Reading a nanobody interface on a MerR-type protein

A lysine on one of the target's helices meets two nanobody loops at once, offering a charged tip and a long nonpolar stem. That target is an HTH MerR-type domain-containing protein from Bacillota. Every structure here is a model, and every effect on binding comes from calculation rather than experiment.

Target: MYTIKEVSQKLDLSYHTIRYYTDIGLVPPVERDEHNNRLFSEQALNWLQGIKNLKRSGMSIKLLQKYVALCLYGEGTTLDRYDIILKQKEIIAEKLAEVQECADFLASKQRYYEEVLAGKQADRTNPNNW

Starting nanobody: QVQLVESGGGVVQPGRSLRLSCAASGSIDDLIIMGWYRQAPGKQRELVASILEVIDRPNYADSVKGRFTISRDNSKNTMYLQMNSLKPEDTAVYYCYALLLIGSGGKFVGPEPYWGQGTQVTVSS

In silico complex, binder last:
Amino acid sequence: MYTIKEVSQKLDLSYHTIRYYTDIGLVPPVERDEHNNRLFSEQALNWLQGIKNLKRSGMSIKLLQKYVALCLYGEGTTLDRYDIILKQKEIIAEKLAEVQECADFLASKQRYYEEVLAGKQADRTNPNNW
Amino acid sequence: QVQLVESGGGVVQPGRSLRLSCAASGSIDDLIIMGWYRQAPGKQRELVASILEVIDRPNYADSVKGRFTISRDNSKNTMYLQMNSLKPEDTAVYYCYALLLIGSGGKFVGPEPYWGQGTQVTVSS
């Protein structure tokens, strides 16, 4: 069993985030010790890592709640959960492509300025001189 | 609360068509799945077709693929099941079904299933 401090350290999540996810039903039921402190099993820790990863992929809190609800409902929802994951994979792939385009533009700008600084081409950046 | 009301059942000859409707009263803003189950006499209730709300993806039991089509009209909170090429083995009570995420004040609650009263479909020669 892990304390909230241990979970926070292992998953790089704030105490606030861990409590929030627990309160809104994104985490399986947790045990409490004699002082009412949350205790997390190994399974709960791995689950929380999964929730963190899904949230970072861009899933809204509402979509996460629906996904977890499908998990809790059981075996009849396996295809539904799979389809949610496929949709999210498509969404994050589009975002990855957009970020790559931004990186490519900056790399092009770096090359241009390196040439200007080396005297290999004129500085044509000032729009007043167009 | 949500109430589901089915309509459109009846008695038809094999090879004919029926269209079932399911009207939802109340809020379905937190809908997860909406669909149809059926139960024939002496048999367990089985999934016929469903729609996963978040991606509007239909799913069908193998026994009805290519013959039945599920659809939704969100402006009327109504779901439809178009049943073509009906067979005697399609005879059953058809139940509208909805699975909703139920919560209040930002607190988690589990999924909540809702069922209609059922509508009889009888296919006989």
């Amino acid at each position: 069993m892990y304390t909230i401090k241990e979970v926070s350290q292992k998953l790089d999540l704030s105490y606030h985030t861990i409590r929030y996810y627990t309160d809104i039903g994104l985490v399986p039921p947790v045990e409490r010790d004699e002082h009412n402190n949350r205790l997390f099993s190994e399974q709960a820790l791995n689950w929380l890592q999964g929730i963190k990863n899904l949230k970072r992929s861009g899933m809204s809190i509402k979509l996460l709640q629906k996904y977890v609800a499908l998990c809790l409902y059981g075996e009849g929802t396996t295809l539904d959960r799979y389809d949610i994951i496929l949709k999210q994979k498509e969404i994050i792939a589009e975002k990855l492509a957009e970020v790559q385009e931004c990186a490519d533009f900056l790399a092009s700008k770096q090359r241009y300025y390196e040439e200007v600084l080396a005297g290999k081409q004129a500085d044509r950046t000032n729009p007043n001189n167009w | 609360q949500v109430q589901l009301v089915e309509s459109g059942g009846g008695v038809v000859q094999p090879g004919r068509s029926l269209r079932l409707s399911c009207a939802a009263s109340g809020s379905i803003d937190d809908l997860i799945i909406m669909g149809w189950y059926r139960q024939a006499p002496g048999k367990q209730r089985e999934l016929v077709a469903s729609i996963l709300e978040v991606i509007d993806r239909p799913n069908y039991a193998d026994s009805v693929k290519g013959r039945f089509t599920i659809s939704r009209d969100n402006s009327k909170n109504t779901m439809y099941l178009q049943m073509n090429s009906l067979k005697p083995e399609d005879t059953a009570v058809y139940y509208c079904y909805a699975l909703l995420l139920i919560g209040s004040g930002g607190k988690f609650v589990g999924p909540e299933p809702y069922w209609g009263q059922g509508t009889q479909v009888t296919v006989s020669s």

Numbering runs sequentially along each chain, without an antibody scheme. The lysine is target K66, engaged by the nanobody's CDR1 and CDR2 loops. CDR2 also reaches target D80 to K87, while CDR3 lies across target D23 to G25 and Q65 to Y73. All substitutions are in the nanobody, and each mutant is compared with the template, the best design so far.

True or false: G103F is predicted to bind less tightly than the starting design.

Result: False; predicted binding tightens, and this becomes the template. In CDR3, glycine makes no lasting contact, whereas phenylalanine grazes target I24 and Q65. Nanobody L101 also gains target K66, and nanobody K107 gains target D23, so the benefit may be partly indirect.

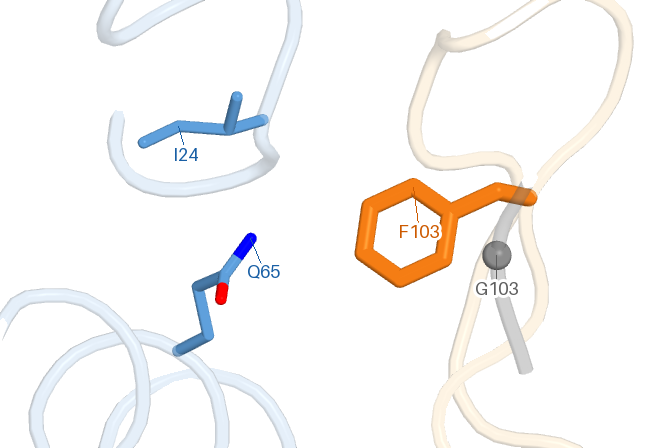
G103F beside target I24 and Q65, with the old residue gray, the new one orange and the target blue. Throughout, dashed lines are the polar contacts of just the one model drawn; the description keeps to bonds found in a majority of the models.

Is I32L/I55T/P58T/L101P expected to be a tighter or a looser binder?

Result: Much looser, with no reliable model of the complex. In the template, I32, I55 and L101 all lean on the target, while P58 makes no consistent contact. No single substitution can be blamed.

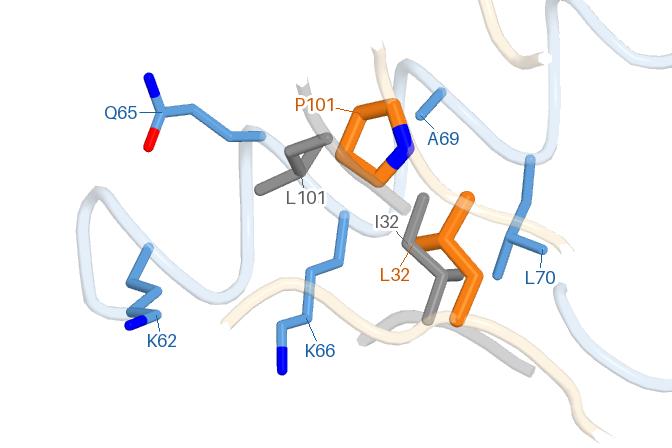
I32L and L101P near target K62, Q65, K66, A69 and L70.

Does I32L/F103I/P111V improve predicted recognition of the target?

Result: Yes, and all three carry forward. In CDR1, L32 keeps target K66 and L70 and adds A69, a small nonpolar surface suited to leucine. In CDR3, I103 only brushes target Q65, and V111 trades target L72 for Y73. Nanobody R57 gains a salt bridge to target D80. The credit cannot be divided.

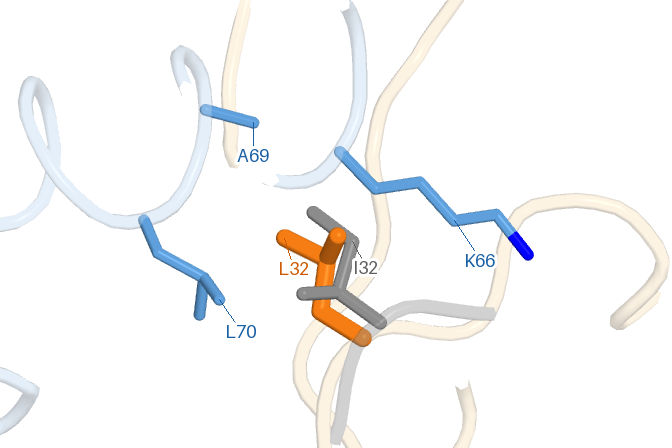
I32L with target K66, A69 and L70.

What is the forecast for I55T: tighter, looser or the same binding?

Result: Far looser, with no dependable pose. I55 in CDR2 rests against target D83 and K87. Threonine is shorter and more polar, so it probably covers the carbon portions of those side chains poorly. This substitution could by itself account for the earlier failure that included it.

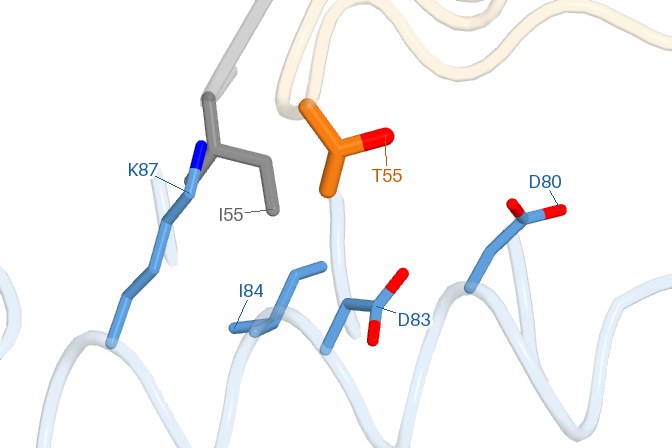
I55T among target D80, D83, I84 and K87.

True or false: L99W binds less tightly than the template in the model.

Result: True, by a wide margin, and the complex cannot be placed with confidence. L99 in CDR3 lies against the ring of target Y73. Tryptophan is also hydrophobic, but may be too bulky for the space.

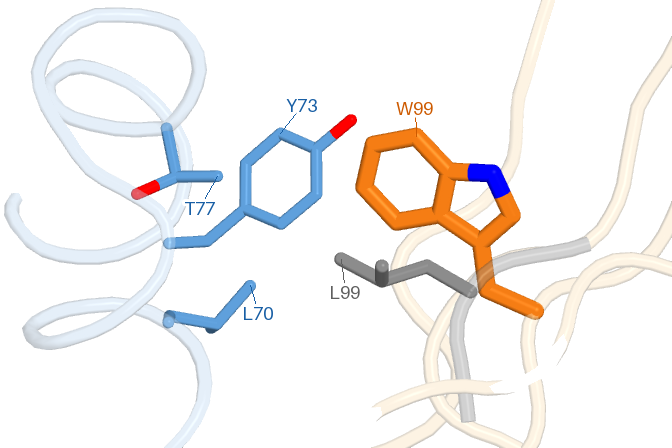
L99W near target L70, Y73 and T77.

Relative to the template, is I103F/K107R/F108V/V111A predicted to be tighter or looser?

Result: Tighter, making this reworked CDR3 the template. F103 settles against target Q65. Where lysine lay against target D23, R107 hydrogen-bonds to the target backbone at T22 and contacts I24 and G25. V108 shifts a backbone-to-backbone hydrogen bond from target D23 to I24 and meets Q65 and A69. A111 keeps target Y73 but loses A69. The loop appears to reseat as a unit.

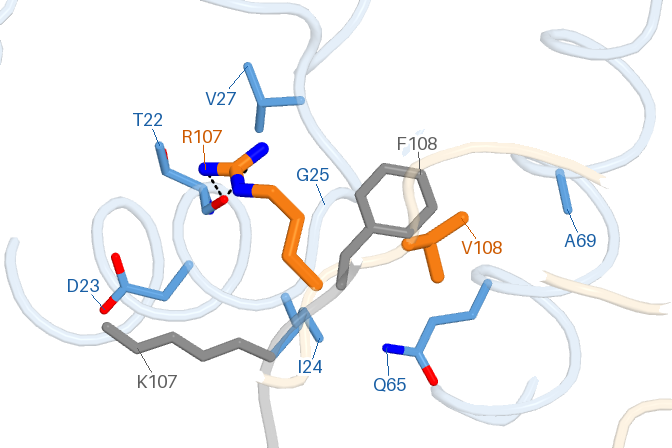
F108V and K107R with target T22 to G25, Q65 and A69.

Does L32V/G106I/V108Y give better computed recognition?

Result: No, much worse. V32 loses target A69, and I106 loses glycine's faint contacts. Y108 touches target I24 and G25 but lacks valine's backbone bond, and nanobody R107 loses its bond to target T22. New contacts around CDR2 apparently cannot compensate for a dislodged CDR3.

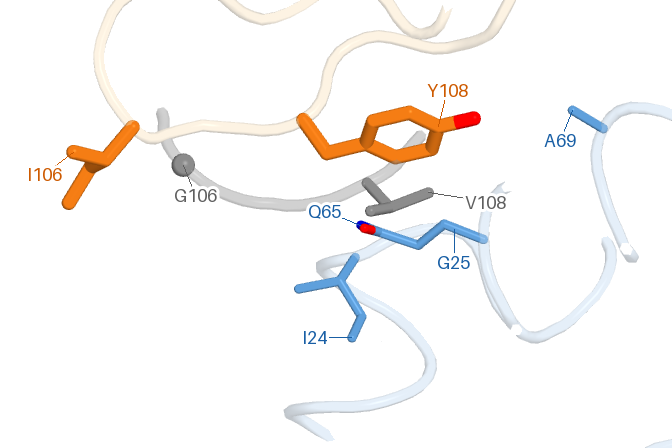
V108Y and G106I near target I24, G25, Q65 and A69, with the old binder laid onto the new pose.

Give a verdict on L31I/L32I/F103G/V108F: is predicted binding tighter, looser or the same?

Result: About the same, so the template stays. I31 retains a backbone bond to target K66, I32 loses target A69, and G103 loses target Q65. F108 moves into a largely hydrophobic patch including target L26, V27, W47 and V68, while nanobody V109 pairs with the backbone of target G25. Gains and losses seem to cancel.

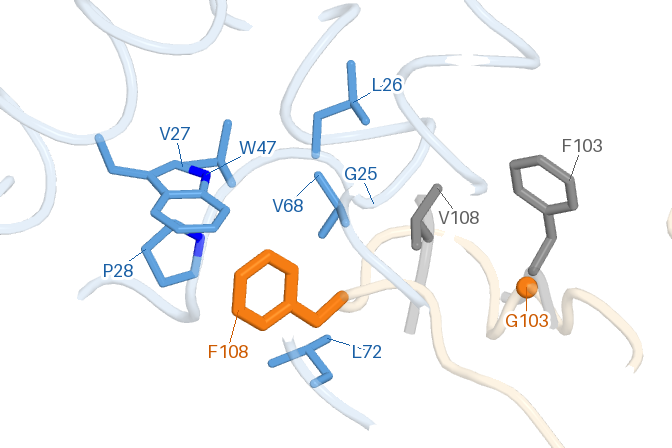
V108F and F103G with target G25 to P28, W47, V68 and L72, the old binder laid onto the new pose.

True or false: D29N/E53D/R107I/V108P is expected to weaken binding.

Result: True, greatly. N29 stays peripheral, and D53 keeps the salt bridge to target K66. However, I107 loses the bond to target T22, and P108, lacking an amide hydrogen, no longer pairs with target I24. Nanobody L31 also loses its bond to target K66. These missing hydrogen bonds are a plausible cause.

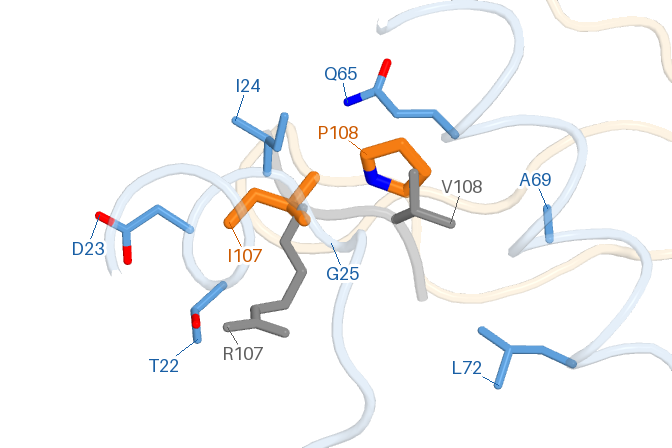
R107I and V108P beside target T22 to G25, Q65 and A69.

Does the model make L31R/E53D/L101R a tighter or a looser binder?

Result: Looser. R31 preserves the backbone bond to target K66, but the shorter D53 hardly reaches that lysine. R101 only skims target Q65, K66 and A69, where leucine sat snugly, and nanobody D30 loses its salt bridge to target K62. Added positive charge probably suits these lysines poorly.

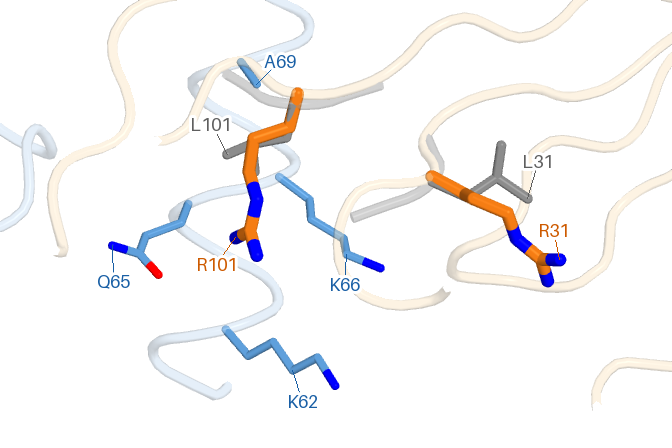
L101R and L31R near target K62, Q65, K66 and A69.

Is P113I predicted to improve recognition?

Result: No; it is essentially unaffected, and proline stays. At this end of CDR3, either residue just grazes target Y73.

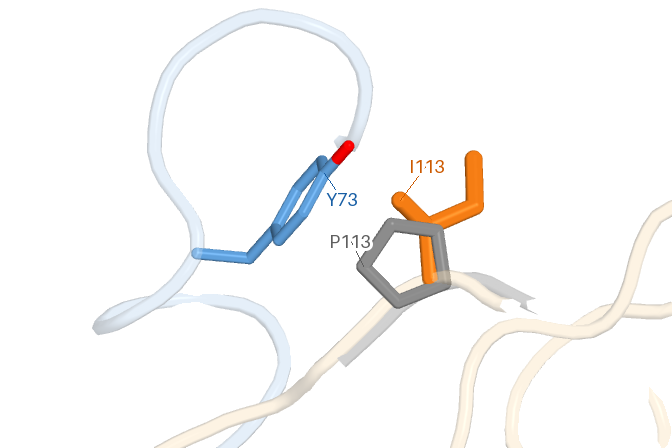
P113I beside target Y73.

How should L101A fare in the calculation: tighter, looser or the same?

Result: Tighter, and it becomes the template. Alanine gives up leucine's contacts with target Q65 and K66 and only brushes A69. Its neighbors gain, however: nanobody G106 forms a backbone hydrogen bond to target Q65, R107 reaches target D23, and V108 reaches target V68. Removing bulk probably lets CDR3 settle closer.

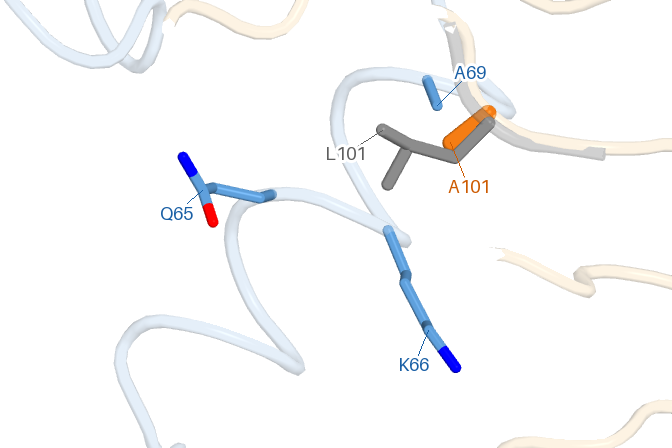
L101A with target Q65, K66 and A69.

True or false: P113S has lower predicted affinity than the template.

Result: False; the two are roughly equal, and the template is kept. Serine, like proline and isoleucine, makes only glancing contact with target Y73, suggesting that this position matters little.

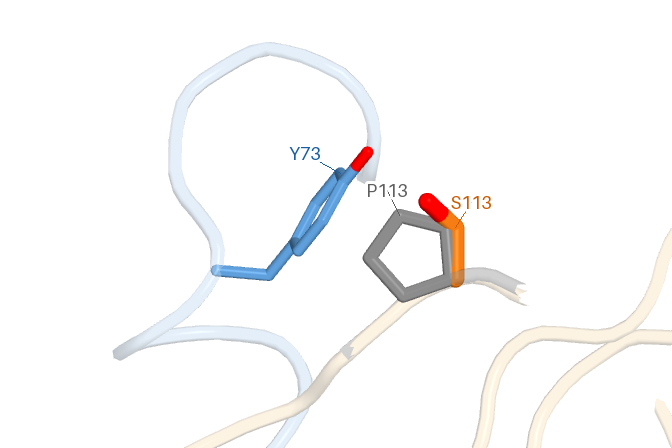
P113S next to target Y73.

Compared with the template, is I55L modelled as tighter or looser?

Result: Neither, so isoleucine remains. Leucine keeps target D83 and K87 and adds I84. Set beside the threonine mutant, this suggests that hydrophobic bulk matters more here than the exact branching.

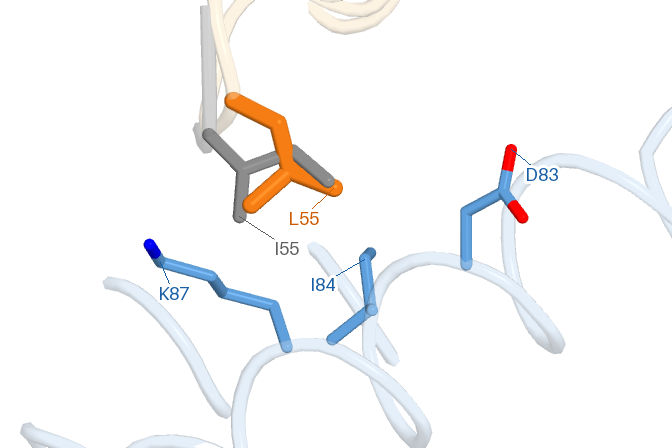
I55L with target D83, I84 and K87.

Does L99V/F103H/R107Y confer better predicted recognition?

Result: No, it worsens sharply. V99 still meets target Y73, but the more polar H103 scarcely contacts target Q65. Y107 lies against target I24 and G25 without arginine's bond to T22, and nanobody D30 loses its salt bridge to target K62. Any of these changes could contribute.

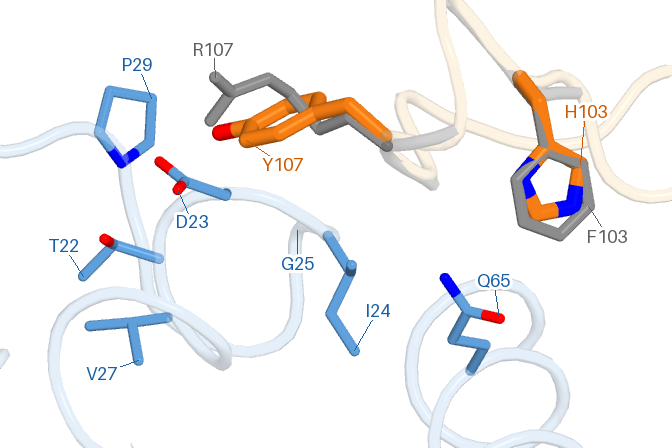
R107Y and F103H near target T22 to G25 and Q65.

What is the computed verdict on I55V/L99F/G106A/G110L: tighter, looser or the same?

Result: Much looser, with no trustworthy pose. The mutant shortens I55, enlarges L99 and adds side chains at two CDR3 glycines, G106 bonded to target Q65 and G110 near target A69 and L72. Lost coverage and crowding are both possible.

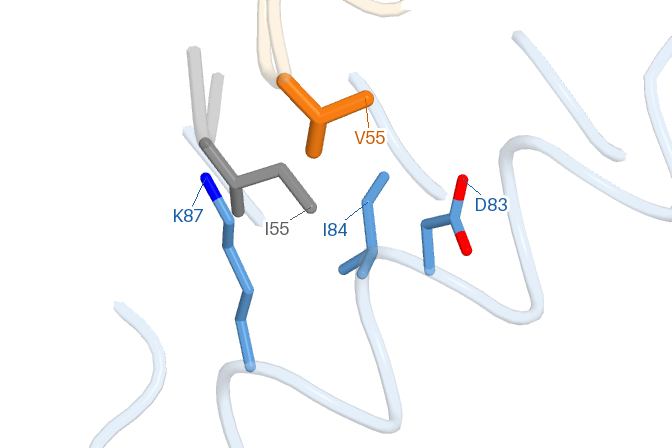
I55V beside target D83, I84 and K87.

True or false: L52I/L99V/R107I/G110L is predicted to loosen binding.

Result: True, markedly, and its placement is uncertain. In the template, L52 in CDR2 covers target D80 and I84, and L99 meets target Y73. Each CDR3 substitution here has appeared in another poor mutant, but none has been isolated.

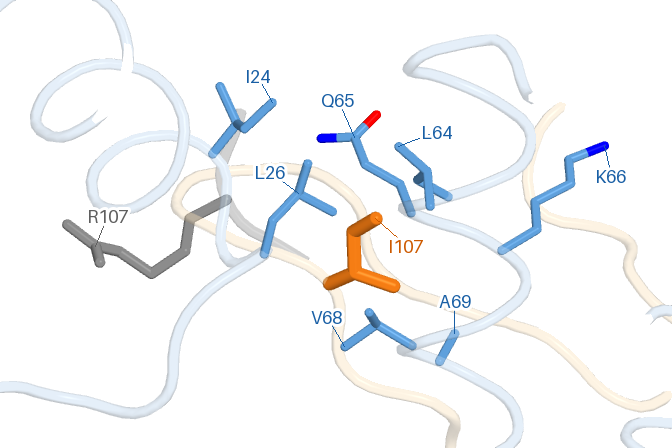
R107I near target I24, L26 and Q65, with the mutant laid onto the earlier design's pose.

Is L32E/V54K/A101R/G110D expected to bind more tightly or more loosely?

Result: Far more loosely, without a credible pose. Every substitution introduces a charge. In the template, L32 contacts target K66, A69 and L70, and V54 in CDR2 contacts target L63, K66 and I84. Burying charges against such largely nonpolar surfaces is probably costly.

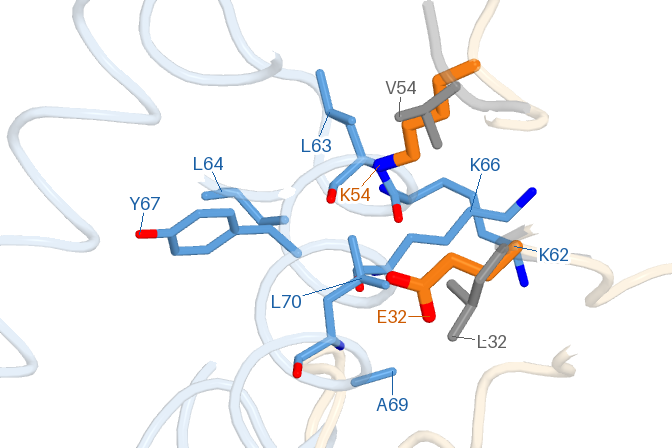
L32E and V54K near target L63, K66, A69 and L70, with the mutant laid onto the earlier design's pose.

The best design is the template established by L101A. It differs from the start by I32L/L101A/G103F/K107R/F108V/P111A and is predicted to bind far better, with a confidently modelled interface.

Final nanobody: QVQLVESGGGVVQPGRSLRLSCAASGSIDDLLIMGWYRQAPGKQRELVASILEVIDRPNYADSVKGRFTISRDNSKNTMYLQMNSLKPEDTAVYYCYALLAIFSGGRVVGAEPYWGQGTQVTVSS

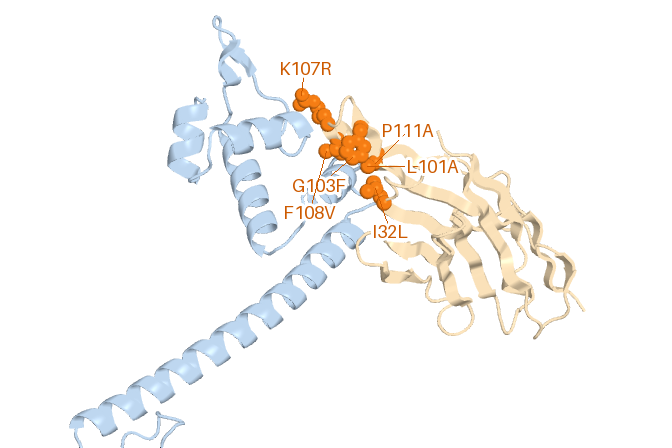
The final complex, with the target pale blue, the nanobody pale orange and side chains that differ from the start as orange spheres.

For this target, the predictions favor a nonpolar center edged with complementary charges. Nanobody L32, I33, L52 and V54 cover target L63, A69, L70, I84 and the stem of K66. Nanobody D30 and E53 pair with target K62 and K66, and nanobody R57 with target D80 and D83. Position 55 does best with isoleucine or leucine, and position 99 with leucine against target Y73.

In CDR3, the models favor a small residue at 101, phenylalanine at 103, and G106, R107 and V108 hydrogen-bonded to target Q65, T22 and I24, although those three are never tested singly. Position 113 is tolerant. The clearest things to avoid are threonine at 55 and tryptophan at 99. Less certainly, the predictions also disfavor charges in the nonpolar center, side chains at glycines 106 and 110, and changes that break CDR3's hydrogen bonds to the target backbone without replacing them.